# Side-chain substitutions in a minibinder against urease subunit gamma

A tyrosine beside a proline was the only aromatic residue at the site studied on urease subunit gamma from Bacillus cereus. The rest of this largely helical surface consisted mostly of aliphatic and charged side chains.

Target sequence: MRLTPREIDKLLVVVAADLAYRRKERGLKLNYPESIAIITYEILEGARDGKNVAELMELGKNILSAEDVMDGIADMISDIQVEATFPDGTKLVTIHQPIH

Starting minibinder, 81 residues: SNKYYNYFDKLDLGNLEANVKFLEEALEEIEEMGEDVEKEQVEDFIDTIVRVIQLAKPAGDQDVIERAREVAQKALEILAQ

Backbone model:
Amino acid sequence: MRLTPREIDKLLVVVAADLAYRRKERGLKLNYPESIAIITYEILEGARDGKNVAELMELGKNILSAEDVMDGIADMISDIQVEATFPDGTKLVTIHQPIH
Amino acid sequence: SNKYYNYFDKLDLGNLEANVKFLEEALEEIEEMGEDVEKEQVEDFIDTIVRVIQLAKPAGDQDVIERAREVAQKALEILAQ
């Protein structure tokens, strides 16, 4: 069965976040794609939960701490941009300095 | 066994064409392993596909995006086995 581009992108985030959470739960420090995946996933879920852009920007800064990630990852991720769907349309959520 | 290929470390962040070609070649290797491939290896590969798409979108490189999604489609099918 063929997935649409949007369905592919969403499923990729779900798979990546699932692996990243399993690694974090085992006590592994997250690499770059794992960190992006978890934050992206939580922002997408927050939008589905009815949070607005301002709430999601704040949420995004509180998902991972510097302790959760490998050395240098927090500095590598200066911002994350997530295109999320809200009841009133699709909007870009930008999280500045999500890991501190 | 070796759980990782460190696919992310092989990306050249300044060269989108090389990155998607790398994904296509790595997928062929994974397909050759068949059902012997470890699930976590495929999941780790998917993280790298995500990164390539994330790099290609701001650059507006639709060819790279579409090729990376084709790789993703096949990787997701392998994972679902």

All structures and effects on binding described here were computed, and none was measured.

In the starting model, the binder's second and third helices lay against target Leu12 and Val15, with salt bridges to target Arg2, Asp9, Arg22, Arg23 and Arg26. A binder loop reached target Pro33, next to Tyr32. Each variant was made from the best design so far, and all substitutions were in the binder.

## Lys57→Ala

Lys57→Ala was of interest because it was predicted to impair binding severely. Lys57, on the second helix, had formed a salt bridge with target Asp9, and the variant could not be placed reliably on the target. Alanine has neither the charge nor the reach to keep that pairing, which may explain the loss.

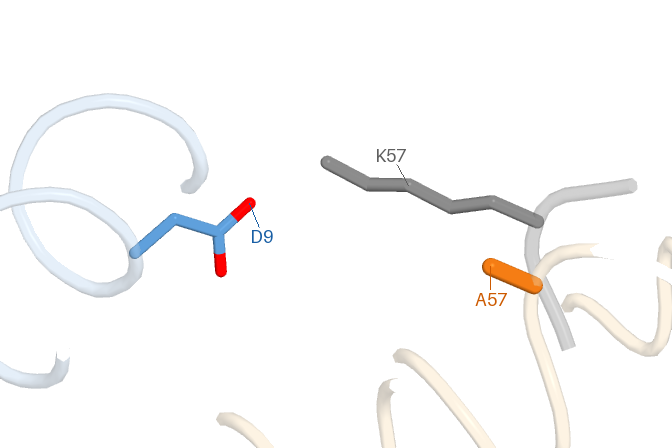
Lys57→Ala beside target Asp9, with the old side chain in gray, the new one in orange and the target in blue. The close-ups each come from a single predicted structure, whose polar contacts are dashed; the description keeps to bonds found in a majority of the models.

## Lys57→Arg

The Lys57→Arg variant's affinity was estimated to be far below that of the starting design. Although arginine kept the positive charge, no dependable binding arrangement emerged. Charge alone therefore seemed insufficient, perhaps because the broad guanidinium group could not meet target Asp9 as the lysine amine had. Lys57 was retained.

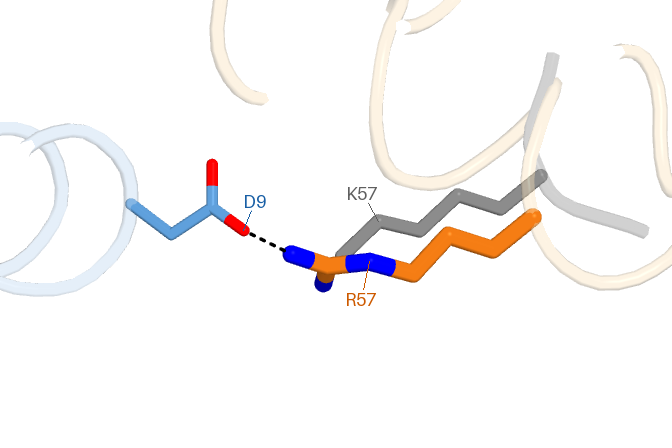
Lys57→Arg beside target Asp9.

## Phe8→Tyr

Against the starting design, Phe8→Tyr likely won on predicted binding. Phenylalanine in this loop had rested on target Pro33, whereas tyrosine touched both Pro33 and Tyr32. Aromatic rings pack well against proline, and the hydroxyl-bearing ring apparently kept that fit while covering more of the patch. The substitution was carried forward.

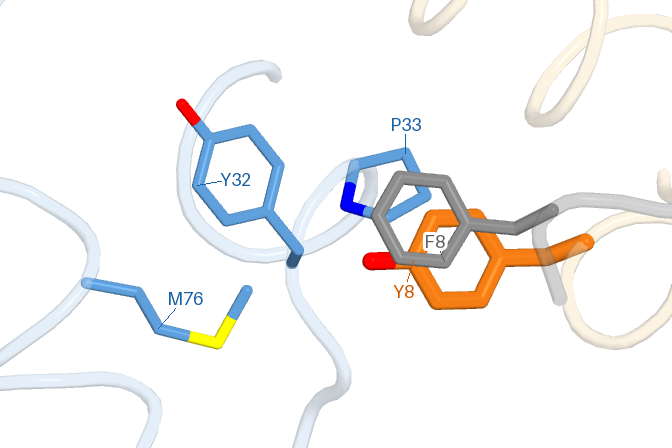
Phe8→Tyr with target Tyr32, Pro33 and Met76.

## Glu40→Gln + Arg69→Asn

Glu40→Gln + Arg69→Asn merited attention because it sharply weakened modelled binding. Glu40, on the second helix, had touched target Leu19 and paired with Arg23. Arg69, on the third, had lain against target Pro5 and Ile8 and paired with Asp9. Neutral amides cannot form these salt bridges, and the complex became uncertain, although the share of each substitution was unresolved. Neither was kept.

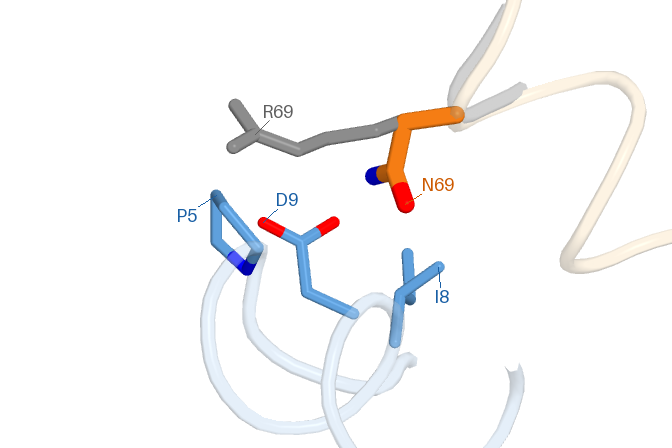
Arg69→Asn with target Pro5, Ile8 and Asp9, the variant superimposed on the earlier design's pose.

## Gln73→Tyr + Leu79→Met

The affinity of Gln73→Tyr + Leu79→Met was estimated to be much lower than that of the best design so far. On the third helix, Gln73 had hydrogen-bonded to the backbone of target Leu3, and Leu79 had touched target Val15. The variant had no trustworthy placement. A bulky ring may have disrupted the backbone bond, but an effect of methionine could not be excluded, and the pair was dropped.

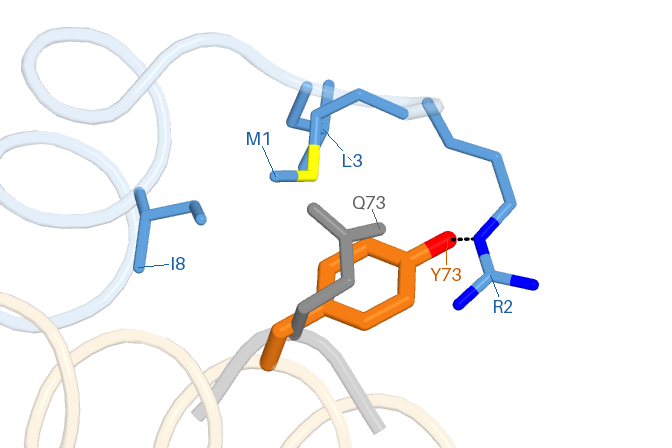
Gln73→Tyr with target Met1, Arg2, Leu3 and Ile8.

## Gln73→Ile

Against the best design so far, Gln73→Ile likely lost on predicted binding by a wide margin. Isoleucine's side chain cannot hydrogen-bond to the backbone of target Leu3, and the binder's position was again unresolved. Together with the preceding variant, this suggested that the target's exposed amino-terminal backbone suited a slender polar amide. Gln73 stayed.

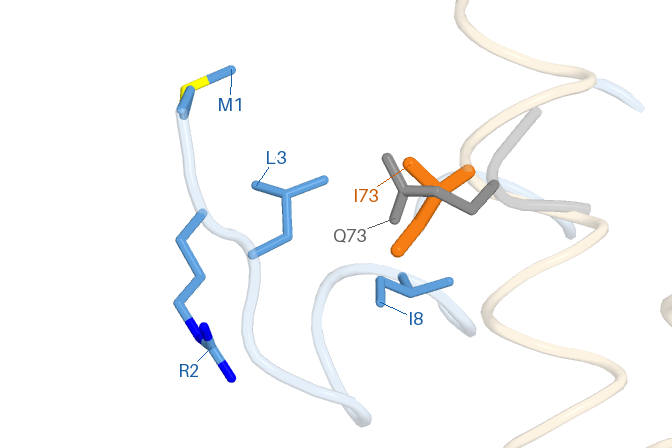
Gln73→Ile with target Met1, Arg2, Leu3 and Ile8.

## Ala72→Ile

Ala72→Ile was of interest because it greatly impaired computed binding. Ala72, on the third helix, had sat directly against target Leu12, and isoleucine gave no credible complex. Where a methyl group already reaches the target, a larger branched side chain probably holds the helices apart. Alanine was retained.

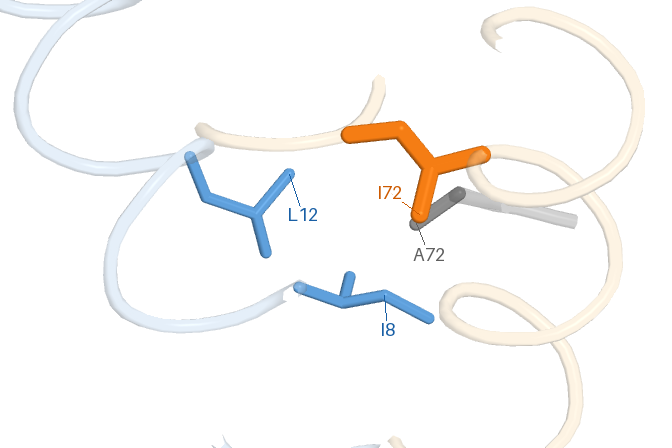
Ala72→Ile with target Ile8 and Leu12.

## Arg69→Glu

The Arg69→Glu variant's estimated affinity fell far below that of the best design so far. Arginine had covered target Pro5 and Ile8 while pairing with Asp9, whereas the variant could not be positioned with confidence. Glutamate is shorter and would face Asp9 with a like charge, so lost packing and repulsion were both plausible causes. It was discarded.

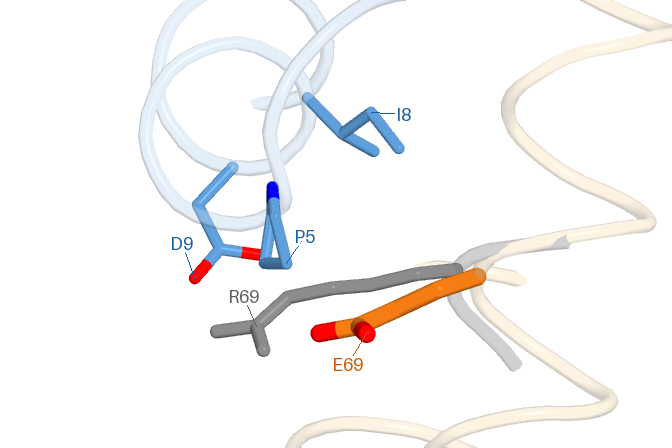
Arg69→Glu with target Pro5, Ile8 and Asp9.

## Glu70→Gln

Compared with the best design so far, Glu70→Gln likely lost on predicted binding. Glu70, on the third helix, had formed a salt bridge with target Arg2, while glutamine made no persistent contact. Because the side chains are nearly the same size, the missing charge was the probable cause. Glu70 was kept.

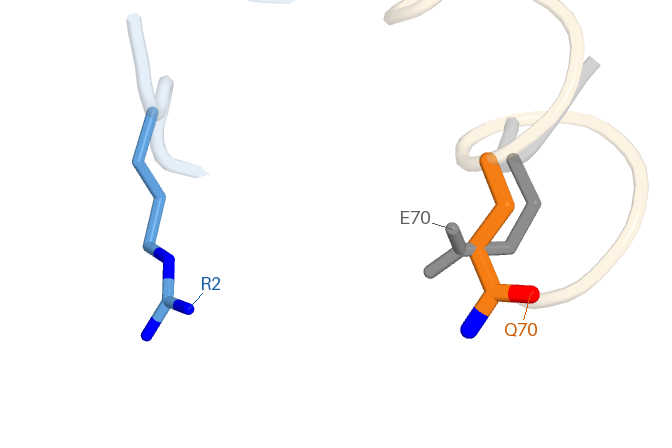
Glu70→Gln beside target Arg2.

## Val50→Trp + Arg51→Phe

Val50→Trp + Arg51→Phe merited attention because it was predicted to improve binding greatly. On the second helix, Val50 had reached only target Leu12, whereas tryptophan spread across Leu12, Val13, Ile36, Ala37 and Thr40. Phe51 gave up arginine's hydrogen bond to target Tyr32 but lay against both Tyr32 and Pro33.

Elsewhere, binder Tyr5 gained a backbone hydrogen bond to target Arg23. Binder Asp47 lost the salt bridge it had by then formed with Arg23 and came against target Ala16. Broader burial of nonpolar surface probably outweighed the lost polar contacts, though neither substitution was tested alone. Both were carried forward.

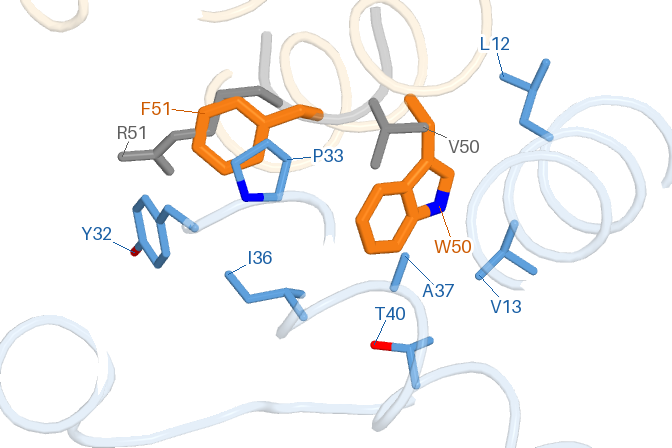
Val50→Trp + Arg51→Phe with target Leu12, Val13, Tyr32, Pro33, Ile36, Ala37 and Thr40.

## Trp50→Phe + Ile53→Val

The affinity of Trp50→Phe + Ile53→Val was estimated to be close to that of the best design so far. Phenylalanine covered much the same patch as tryptophan, losing target Thr40 and adding Ala16. Residue 53, a helical turn away, only grazed target Asp9 and Leu12 in either form. Binder Ile49 gained contact with Leu12 as binder Leu76 lost it. Either aromatic ring thus seemed adequate at position 50, and the existing design stood.

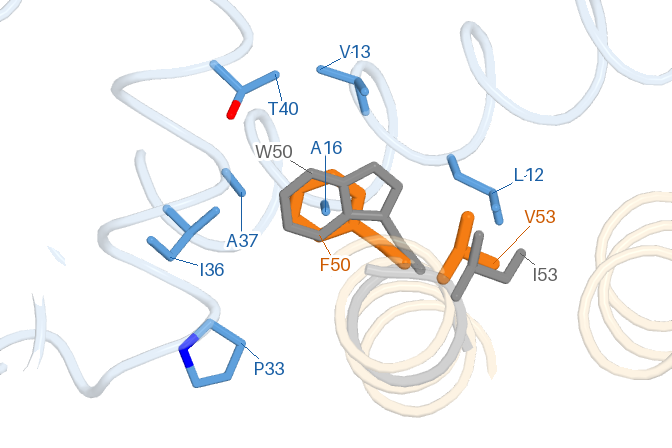
Trp50→Phe + Ile53→Val with target Leu12, Val13, Ala16, Pro33, Ile36, Ala37 and Thr40.

## Asp44→Gln + Phe51→Met

Against the best design so far, Asp44→Gln + Phe51→Met likely lost on modelled binding. Residue 44, on the second helix, exchanged a salt bridge with target Arg23 for contact with Leu19, and the backbone bond from binder Tyr5 to Arg23 disappeared. Methionine still touched target Tyr32 and Pro33. A looser hold on Arg23 was one explanation, but removal of the ring could also have mattered. Neither substitution was adopted.

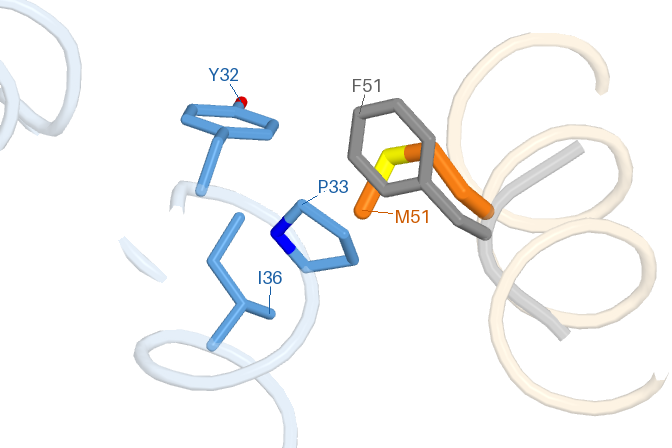
Phe51→Met with target Tyr32, Pro33 and Ile36.

## Ile53→Val + Leu76→Ser

Ile53→Val + Leu76→Ser was of interest because it weakened predicted binding. Residue 53 again stayed at the margin of the interface. Leu76, on the third helix, had touched target Leu11 and Leu12, but serine reached only Leu11. New contacts of binder Ile49 with target Leu12, and binder Gln73 with target Ile8, evidently did not compensate. A small polar residue may have covered these leucines poorly, although it was not tested alone. The pair was set aside.

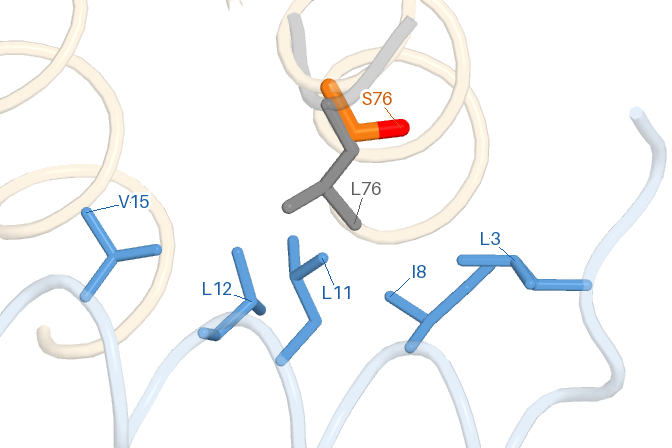
Leu76→Ser with target Leu3, Ile8, Leu11, Leu12 and Val15.

## Leu76→Met

The Leu76→Met variant's affinity was estimated to be lower than that of the best design so far. Methionine kept target Leu11 and reached Leu3 and Ile8, while binder Tyr4 gained contact with target Arg23. Like serine, however, methionine left target Leu12. Leucine's branched shape appeared to matter beyond its hydrophobicity, and it was retained.

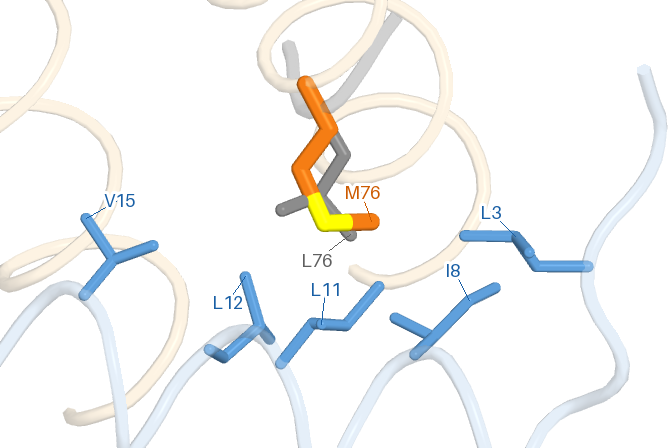
Leu76→Met with target Leu3, Ile8, Leu11, Leu12 and Val15.

## Ile46→Tyr

Set against the best design so far, Ile46→Tyr likely lost heavily on predicted binding. Both side chains touched target Leu12 and Val15 from the second helix, so their direct contacts did not explain the result. Elsewhere, binder Tyr5 lost its bond to target Arg23, and binder Ile49 met target Leu12. The packing of binder Gln73 moved from target Leu3 to Ile8, and that of binder Leu76 from target Leu12 to Leu3. The larger ring may have unsettled its surroundings, and Ile46 stayed.

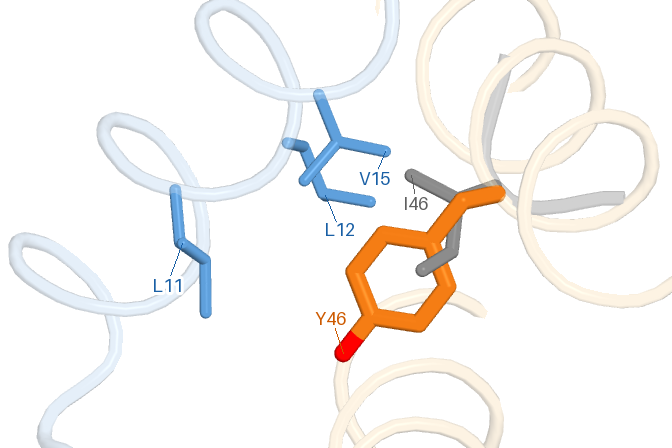
Ile46→Tyr with target Leu11, Leu12 and Val15.

## Tyr8→Ile + Glu70→Asp

Tyr8→Ile + Glu70→Asp merited attention because it severely impaired computed binding. Isoleucine kept target Pro33 but lost Tyr32, aspartate did not sustain the salt bridge with target Arg2, and binder Tyr5 lost its bond to target Arg23. Both replacements probably lacked reach, even though aspartate preserved the charge. Their effects could not be separated, and neither was kept.

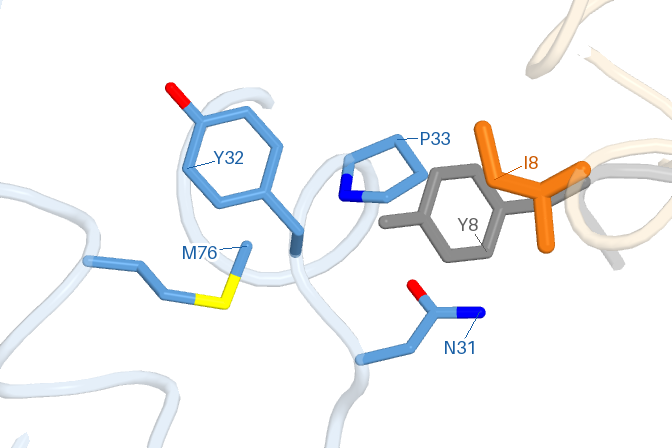
Tyr8→Ile with target Asn31, Tyr32, Pro33 and Met76.

## Asp47→Leu

The Asp47→Leu variant's affinity was estimated to exceed that of the best design so far. Asp47, on the second helix, had touched target Ala16 while lying near the like-charged Glu34. Leucine rested against target Ala16, Pro33 and Glu34, and binder Glu43 gained contact with target Leu19. Relief of repulsion and added nonpolar packing plausibly acted together. The substitution was carried forward.

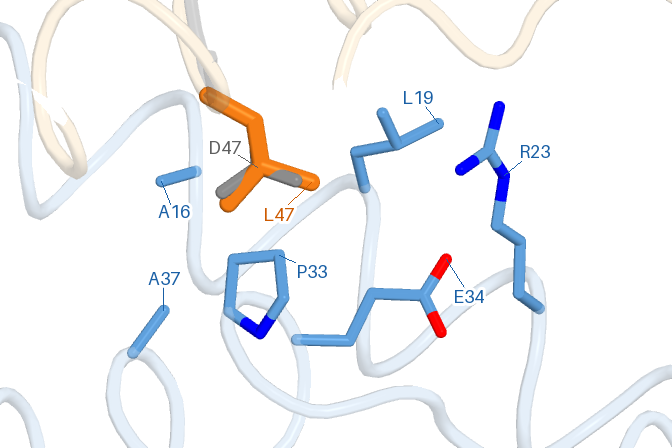
Asp47→Leu with target Ala16, Leu19, Arg23, Pro33, Glu34 and Ala37.

## Lys3→His + Arg69→Tyr

Against the best design so far, Lys3→His + Arg69→Tyr likely tied on predicted binding. Binder loop residue 3 made no lasting target contact in either form. Tyr69 preserved packing against target Pro5 and Ile8 and met Asp9 through packing and a hydrogen bond in place of the salt bridge. Binder Leu76 gained target Ile8, while binder Gln73 lost its packing against target Arg2. A positive charge at position 69 therefore seemed dispensable in this background, provided packing and a polar link remained. The variant was not adopted.

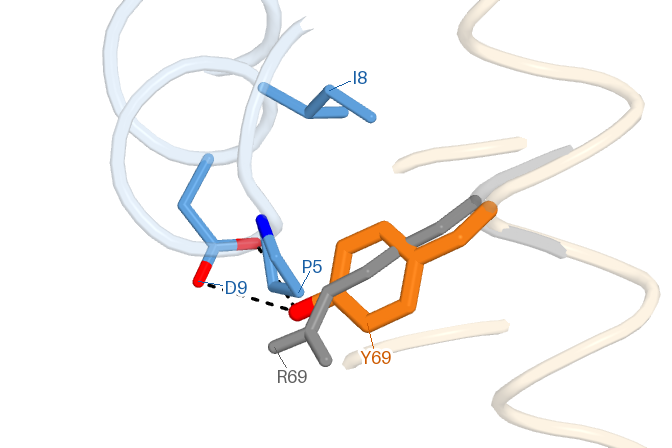
Arg69→Tyr with target Pro5, Ile8 and Asp9.

## The resulting design and the preferences of the site

The best design overall combined Phe8→Tyr + Asp47→Leu + Val50→Trp + Arg51→Phe. It was predicted to bind far better than the starting design, and its interface was modelled with confidence.

Final sequence: SNKYYNYYDKLDLGNLEANVKFLEEALEEIEEMGEDVEKEQVEDFILTIWFVIQLAKPAGDQDVIERAREVAQKALEILAQ

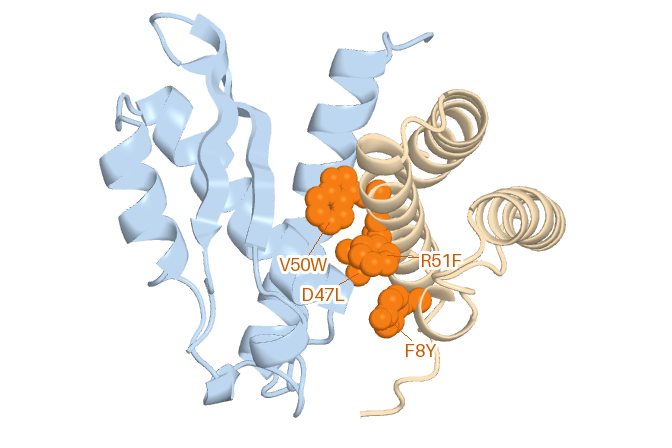
The whole final complex, with the target in pale blue, the binder in pale orange and side chains that differ from the start as orange spheres.

The predictions favored a broad nonpolar center on the binder. This meant tryptophan, or possibly phenylalanine, at position 50 to span target Leu12, Val13, Ile36 and Ala37, together with leucine at 47 beside target Ala16 and Glu34. Aromatic rings at binder positions 8 and 51 covered target Tyr32 and Pro33. Around target Leu12, shape appeared to count, with binder Ile46, Ala72 and Leu76 preferred to every replacement tried.

Around that center, the predictions favored polar partners of suitable length: binder Lys57 for target Asp9, Glu70 for target Arg2 and Gln73 for the target's amino-terminal backbone. Position 69 suited a long side chain able to cover target Pro5 and Ile8 while bonding to Asp9, as arginine and tyrosine did. Acids at binder positions 40 and 44 complemented target Arg23, although they were changed only in paired substitutions.

The models disfavored added bulk at binder positions 46 and 72, acids facing target Asp9 or Glu34, and loss of the amide at 73. They also cautioned against assuming that a similar side chain would serve, since both Lys57→Arg and Leu76→Met lowered predicted affinity.